# Designing a minibinder against a YezG family immunity protein

The target is a YezG family immunity protein from Xanthomonas.

Target sequence: MKSDNEIYNEIASILVDAAPADAEKLKINAEMKHGDDHCKSVYYYENKDGHEDWFIPNGKDINEKIMDLLIDLRRYFRLNNLFKDGSPWVAISMVIDINKSKVYSDFFYE

Starting minibinder: MPKVEDGEALVSLREGPYGPGRFEADVLARENGKIVAIVINVVAEDEEDALEWVKEILEDYYKEEIELIIVN

Folding the sequences together gives this model.
């Protein structure tokens, strides 16, 4: 069974491999509401000059795999009683600092 | 070729190889005067149902009526 840290690292690895070559930071904003049947994702990158723009991950099945990993992450939260006030988060923001090899996450509730 | 205006979204939808009933939409929309890309994955019975869900998701996000312009 994957831990939350394993899931963050797997998402980060997928996105680093699928991002523009000059990216130094990546961001994903994913909204799933309360179900496991849809996901709205927006991806951004920032290069060393501070330029920020959106991108579409380069690769086959990337977005479906990300959605499945986020479903697994929410399952992990449920099984470990990590939700705020017992209600599932509806969205996640992840920032990946490629140079520092660090992943940051923030969760959003209704 | 039409531009993407406020209240519009260009949508390219596909099913598979993700499996039956799993759809992925590549969306171009206008947000704060700029074109942005959004990916929407939905589980639906067919293409028509998937597009209805994509429209609903976008209208909830933008808090306005959105016209889908379907592209290949």
């Amino acid at each position: 069974m994957k831990s939350d840290n394993e899931i963050y690292n797997e998402i980060a690895s997928i996105l680093v491999d699928a991002a523009p070559a000059d990216a130094e930071k990546l961001k994903i904003n994913a909204e799933m509401k309360h179900g496991d049947d849809h996901c709205k994702s927006v991806y951004y990158y920032e290069n060393k000059d501070g330029h920020e723009d959106w991108f579409i991950p380069n690769g086959k099945d990337i977005n479906e795999k990300i959605m499945d990993l986020l479903i697994d992450l929410r399952r992990y939260f449920r099984l470990n009683n990590l939700f705020k006030d017992g209600s599932p988060w509806v969205a996640i923001s992840m920032v990946i600092d490629i140079n520092k090899s660090k992943v940051y996450s923030d969760f959003f509730y209704e | 070729m039409p531009k993407v205006e406020d209240g519009e979204a260009l949508v390219s939808l596909r099913e598979g190889p993700y499996g039956p009933g799993r759809f992925e939409a590549d969306v171009l929309a206008r947000e704060n005067g700029k074109i942005v890309a959004i990916v929407i994955n939905v589980v639906a019975e067919d293409e028509e149902d998937a597009l209805e869900w994509v429209k609903e998701i976008l209208e909830d996000y933008y808090k306005e009526e959105i016209e889908l312009i379907i592209v290949n």

All structures and outcomes here are computed predictions, with no measured affinities behind them.

## The paired strands

Step 1 changes binder asparagine 41 to aspartate, and predicted binding falls below that of the incumbent, the best design so far. Either residue, in the binder's third strand, makes a backbone hydrogen bond with target Cys39 and packs against target Asn63. With those contacts intact, the cost may come from placing negative charge near target Glu64.

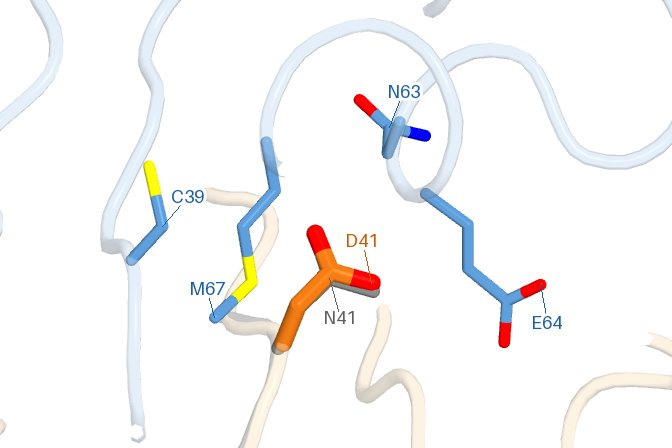
Asparagine 41 to aspartate near target Cys39, Asn63 and Glu64, with the old side chain gray, the new one orange and target residues blue. Each close-up shows one of several predicted models, with close polar atoms joined by dashes; only those that persist from model to model count as bonds in the text.

Step 2 changes glutamate 24 to arginine, alanine 37 to isoleucine and valine 39 to glutamine, together predicted to be strongly detrimental. The binder docks differently: its residue 37 takes over backbone pairing with target Ser41, while residue 39 moves to target Cys39. On the second strand, Arg24 trades a hydrogen bond to target Asn63 for salt bridges with Glu64 and Asp68, which apparently cannot compensate.

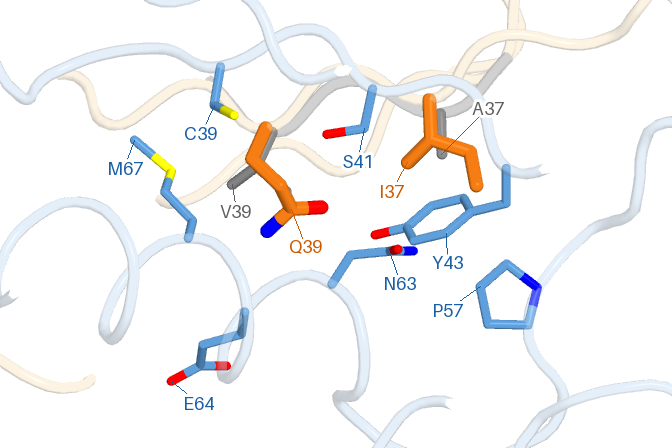
Valine 39 to glutamine and alanine 37 to isoleucine near target Cys39, Ser41 and Asn63, with the old binder overlaid on the new pose.

Consider step 3, alanine 37 to threonine, valine 39 to serine and valine 42 to arginine, which worsens predicted binding. The strand pairing slips by two residues again. Binder Arg42 gains a salt bridge with target Asp37, but binder Glu24 loses target Asn63. The original alignment may depend on keeping position 37 small and position 39 nonpolar.

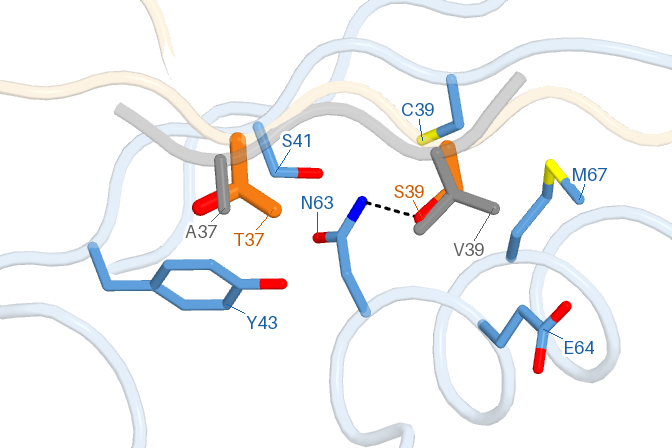
Valine 39 to serine and alanine 37 to threonine near target Cys39, Ser41 and Asn63, with the old binder overlaid on the new pose.

## Around the target's acidic helix

In step 4, the tyrosine 18 to leucine variant performs better than the incumbent in prediction and replaces it. This binder loop residue still lies against target Asp61 and Glu64, and now hydrogen-bonds to Glu64 through its backbone. Binder Arg14 also reaches the backbone of target Lys60. The smaller side chain plausibly lets the loop settle closer.

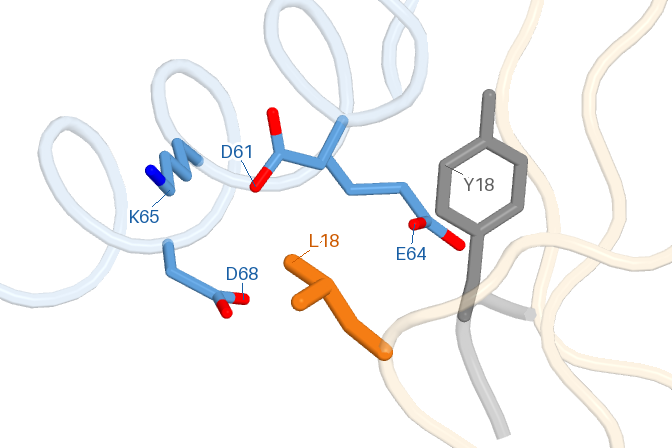
Tyrosine 18 to leucine beside target Asp61, Glu64, Lys65 and Asp68.

Step 5 changes alanine 37 to valine, valine 39 to leucine and isoleucine 57 to serine, giving a variant expected to associate far less readily than the incumbent. Binder Leu39 adds contact with target Tyr43, but Ser57, in the binder's helix, gives up nearly all of isoleucine's packing against target His38 and Lys40. Hydrogen bonds from binder residues 14, 18 and 24 also disappear. Strand crowding and lost helix packing could both contribute.

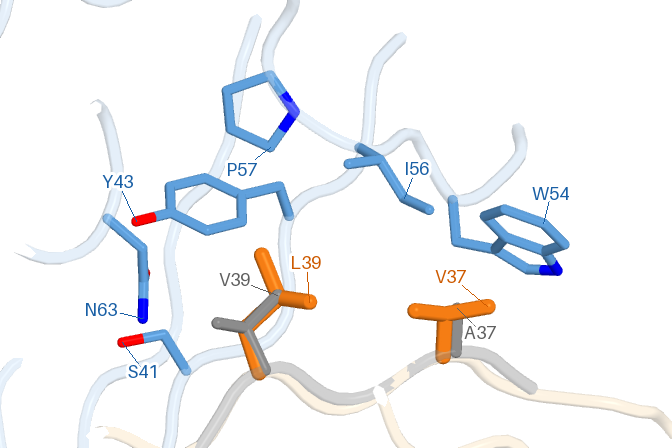
Valine 39 to leucine and alanine 37 to valine near target Ser41, Tyr43, Trp54 and Ile56.

Step 6, glycine 16 to histidine, ranks below the incumbent in predicted binding. Where glycine only grazes target Glu64, histidine hydrogen-bonds to both Asp61 and Glu64. However, both hydrogen bonds gained in step 4 vanish, suggesting that the loop must rearrange to accommodate a side chain here.

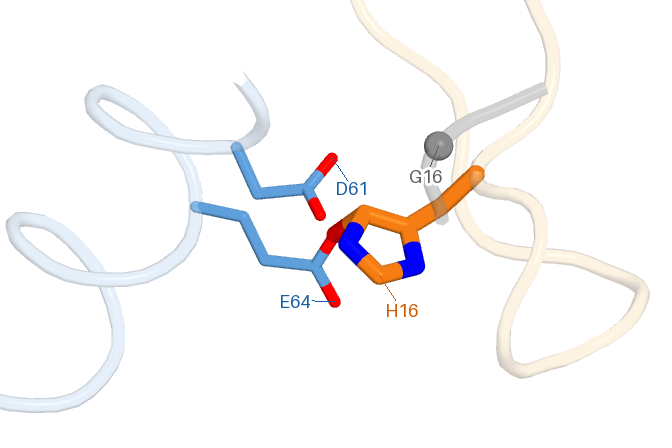
Glycine 16 to histidine beside target Asp61 and Glu64.

For step 7, glutamate 24 to aspartate, isoleucine 40 to phenylalanine and asparagine 41 to leucine, the computed effect is detrimental. Binder Phe40 keeps its contact with target Lys40, and Leu41 extends its packing to target Glu64 and Met67. The shorter Asp24 loses the hydrogen bond to target Asn63 and sits near the like-charged Glu64, a possible source of the penalty.

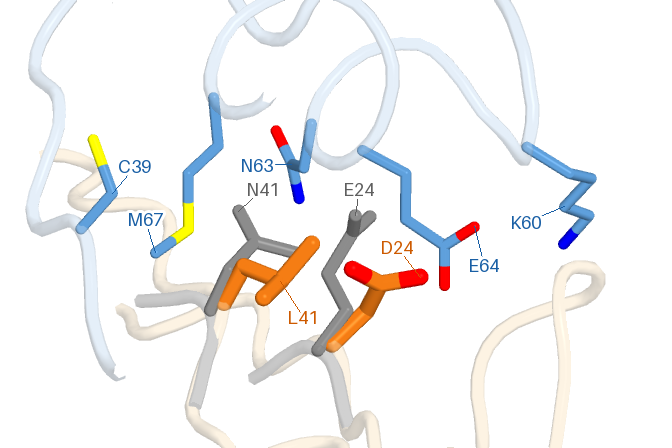
Asparagine 41 to leucine and glutamate 24 to aspartate near target Asn63, Glu64 and Met67.

## The rim of the interface

Consider step 8, isoleucine 35 to threonine, which leaves predicted binding about the same. This binder residue hydrogen-bonds to target Trp54 through its backbone, which either amino acid can supply. The incumbent keeps isoleucine.

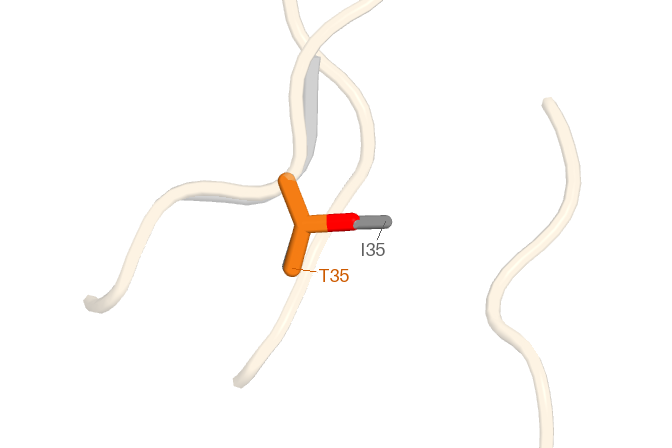
Isoleucine 35 to threonine, with no target residue close enough to be drawn.

In step 9, the arginine 14 to alanine variant is modelled on par with the incumbent, which stays. The first-strand hydrogen bond to the backbone of target Lys60 disappears, while binder Asp26 and Val39 pick up contact with target Ile56. The lost bond seems dispensable, so it probably does not explain step 4.

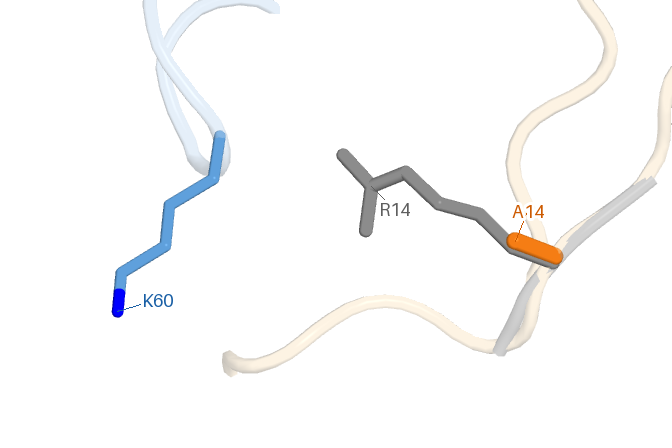
Arginine 14 to alanine beside target Lys60.

## The strand core and neighboring loop

Step 10 changes glutamate 24 to threonine, valine 39 to tyrosine and isoleucine 40 to tyrosine, and the variant is predicted to associate far less readily. Binder Tyr39 spreads across target Ser41, Tyr43, Ile56, Pro57 and Asn63, while Tyr40 remains against target Lys40. Yet Thr24 scarcely reaches target Asn63, and Leu18 loses its hydrogen bond to target Glu64. The bulky ring at 39 may wedge the surfaces apart.

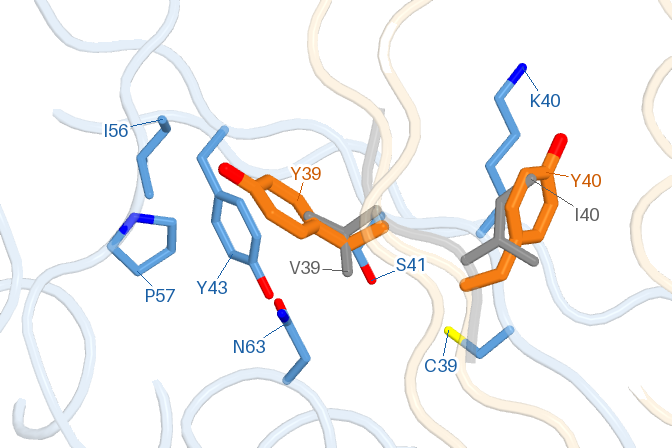
Valine 39 to tyrosine and isoleucine 40 to tyrosine near target Lys40, Ser41, Tyr43 and Ile56.

Step 11, glycine 16 to leucine, leucine 18 to phenylalanine and valine 39 to methionine, falls below the incumbent in predicted binding. Binder Leu16 gains contact with target Glu64, and Met39 with target Tyr43, but Phe18 loses both its packing and its hydrogen bond with Glu64. This fits a loop with little room for bulk, though no single change can be blamed.

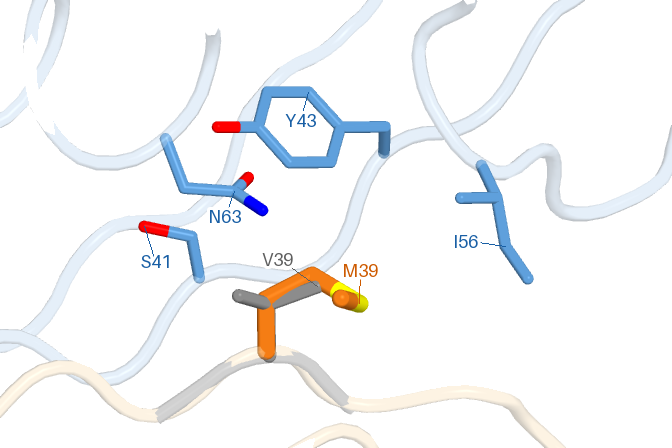
Valine 39 to methionine near target Ser41, Tyr43, Ile56 and Asn63.

For step 12, leucine 18 to isoleucine, isoleucine 38 to methionine and aspartate 60 to asparagine, the expected effect on binding is detrimental. Binder Ile18 preserves leucine's contacts. Met38 keeps target Lys40 but loses Val42, and the neutral Asn60 forfeits the binder helix's salt bridge with target Lys33. Those two losses are the likelier causes.

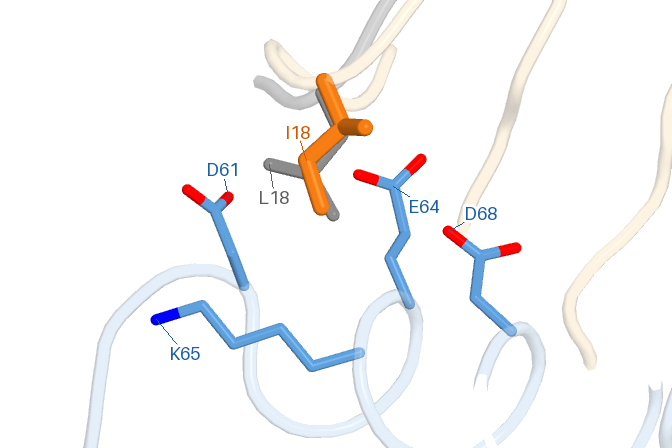
Leucine 18 to isoleucine beside target Asp61, Glu64, Lys65 and Asp68.

## The ends of the third strand

Consider step 13, valine 36 to isoleucine, alanine 37 to glycine and tyrosine 61 to histidine, which improves predicted binding and becomes the incumbent. Binder Ile36 rests against target Trp54, which valine only brushes in the previous incumbent. Gly37 gives up most of alanine's packing, perhaps making room for a closer approach, as Val39 now reaches target Ile56. In the binder's helix, His61 adds a hydrogen bond to target Lys40. The three changes share the credit.

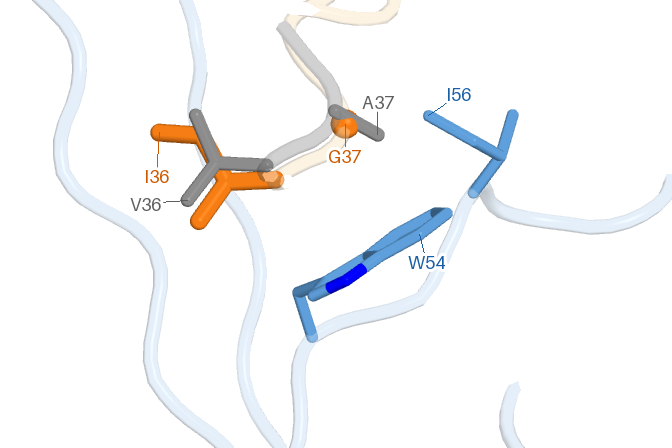
Alanine 37 to glycine and valine 36 to isoleucine beside target Trp54 and Ile56.

In step 14, the variant with glutamate 24 to tyrosine, aspartate 26 to glycine and isoleucine 36 to leucine is modelled on par with the incumbent and is not kept. Binder Leu36 reaches target Val42 and Tyr44 as well as Trp54. Tyr24 touches target Asn63 without hydrogen bonding, and Gly26 drops a faint contact with target Ile56. Gains and losses may cancel.

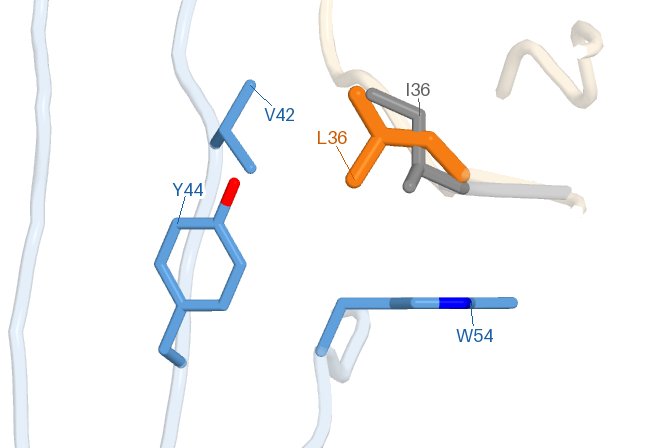
Isoleucine 36 to leucine beside target Val42, Tyr44 and Trp54.

Step 15, valine 43 to isoleucine, gives a variant predicted to associate about as readily as the incumbent, so valine stays. Both binder residues pair backbone to backbone with target Asp37 and lie against it. The extra carbon finds no new partner.

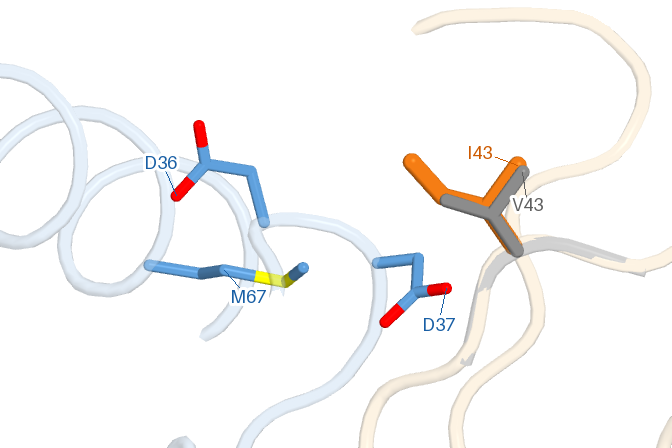
Valine 43 to isoleucine near target Asp36, Asp37 and Met67.

## The binder's loop and helix

Step 16, proline 17 to lysine, arginine 22 to histidine and histidine 61 to glutamate, ranks level with the incumbent in predicted binding and is set aside. Unlike proline, binder Lys17 has a backbone NH, and it gains a backbone hydrogen bond to target Glu64. His22 loses arginine's salt bridge with target Asp68. Glu61 forms one with target Lys40 but approaches the like-charged Glu31. These effects plausibly offset each other.

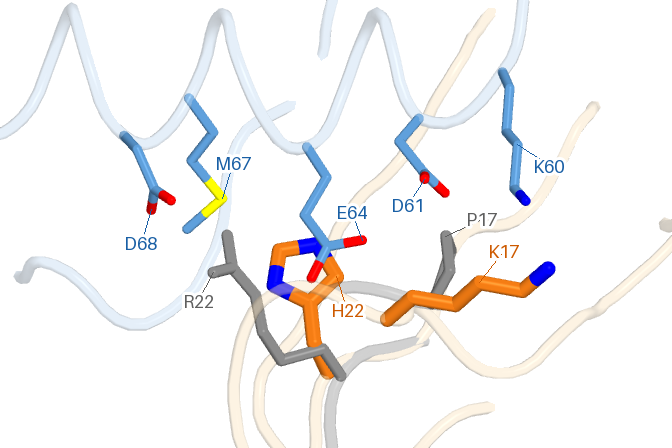
Proline 17 to lysine and arginine 22 to histidine near target Asp61, Glu64 and Asp68.

For step 17, glutamate 15 to proline, proline 17 to glutamate and tryptophan 53 to phenylalanine, the predicted effect is beneficial, and all three are kept. Binder Glu17 retains contact with target Lys60 and Asp61 and adds a backbone hydrogen bond to Glu64. Position 15 has no steady target contact either way, though proline might stiffen the approach to the loop. Phe53 covers target Asp37 and His38 as tryptophan does. The new bond may help, but step 16 gains it too without a net benefit.

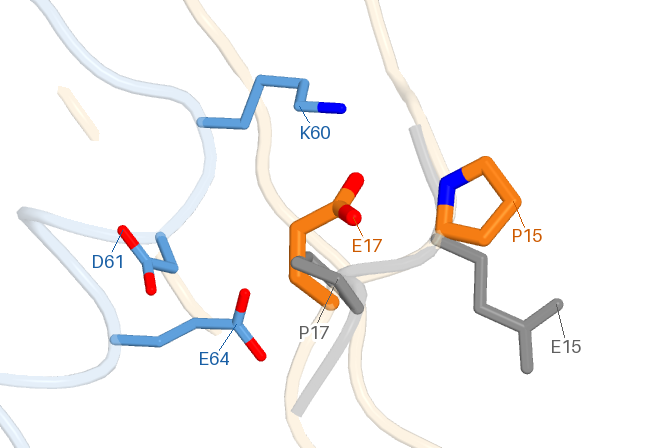
Proline 17 to glutamate and glutamate 15 to proline near target Lys60, Asp61 and Glu64.

## What the target wants

The best design combines steps 4, 13 and 17. It has a confidently modelled interface and is predicted to bind far better than the starting design.

Final sequence: MPKVEDGEALVSLRPGELGPGRFEADVLARENGKIIGIVINVVAEDEEDALEFVKEILEDHYKEEIELIIVN

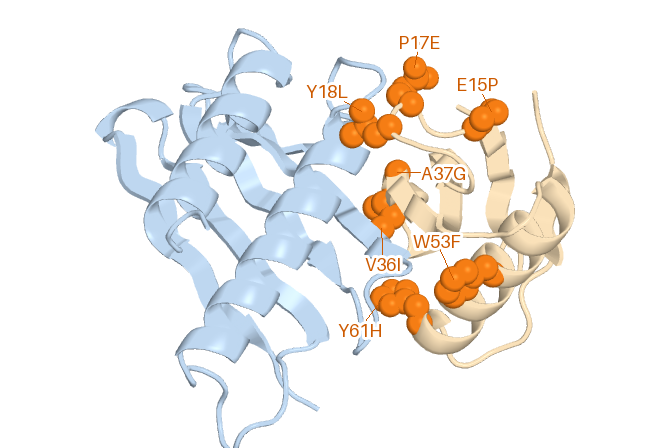
The final complex, with the target pale blue, the binder pale orange and side chains differing from the start as orange spheres.

The predictions favor a strand whose residues 39, 41 and 43 pair with target Ser41, Cys39 and Asp37. They favor valine at binder position 39, asparagine over aspartate at 41, and glycine or alanine at 37. Every replacement at 39 and every enlargement at 37 fares worse, though always alongside other changes. Aliphatic residues suit position 36, against target Trp54, and positions 38 and 40, against target Lys40.

Opposite target Asp61 and Glu64, the favored binder loop has glycine at 16, leucine at 18 and possibly a free backbone NH at 17. Nearby, binder Arg22 pairs with target Glu64 and Asp68, and Glu24 with target Asn63, although both can be replaced within neutral combinations.

In the binder's helix, the predictions favor an aromatic residue at 53 and isoleucine at 57 over target His38, aspartate at 60 for target Lys33, and a partner for target Lys40 at 61. Binder positions 14, 35 and 43 tolerate the substitutions tried. The main things to avoid are changes that shift the strand pairing, and bulk that adds local contacts at the expense of the surrounding hydrogen bonds.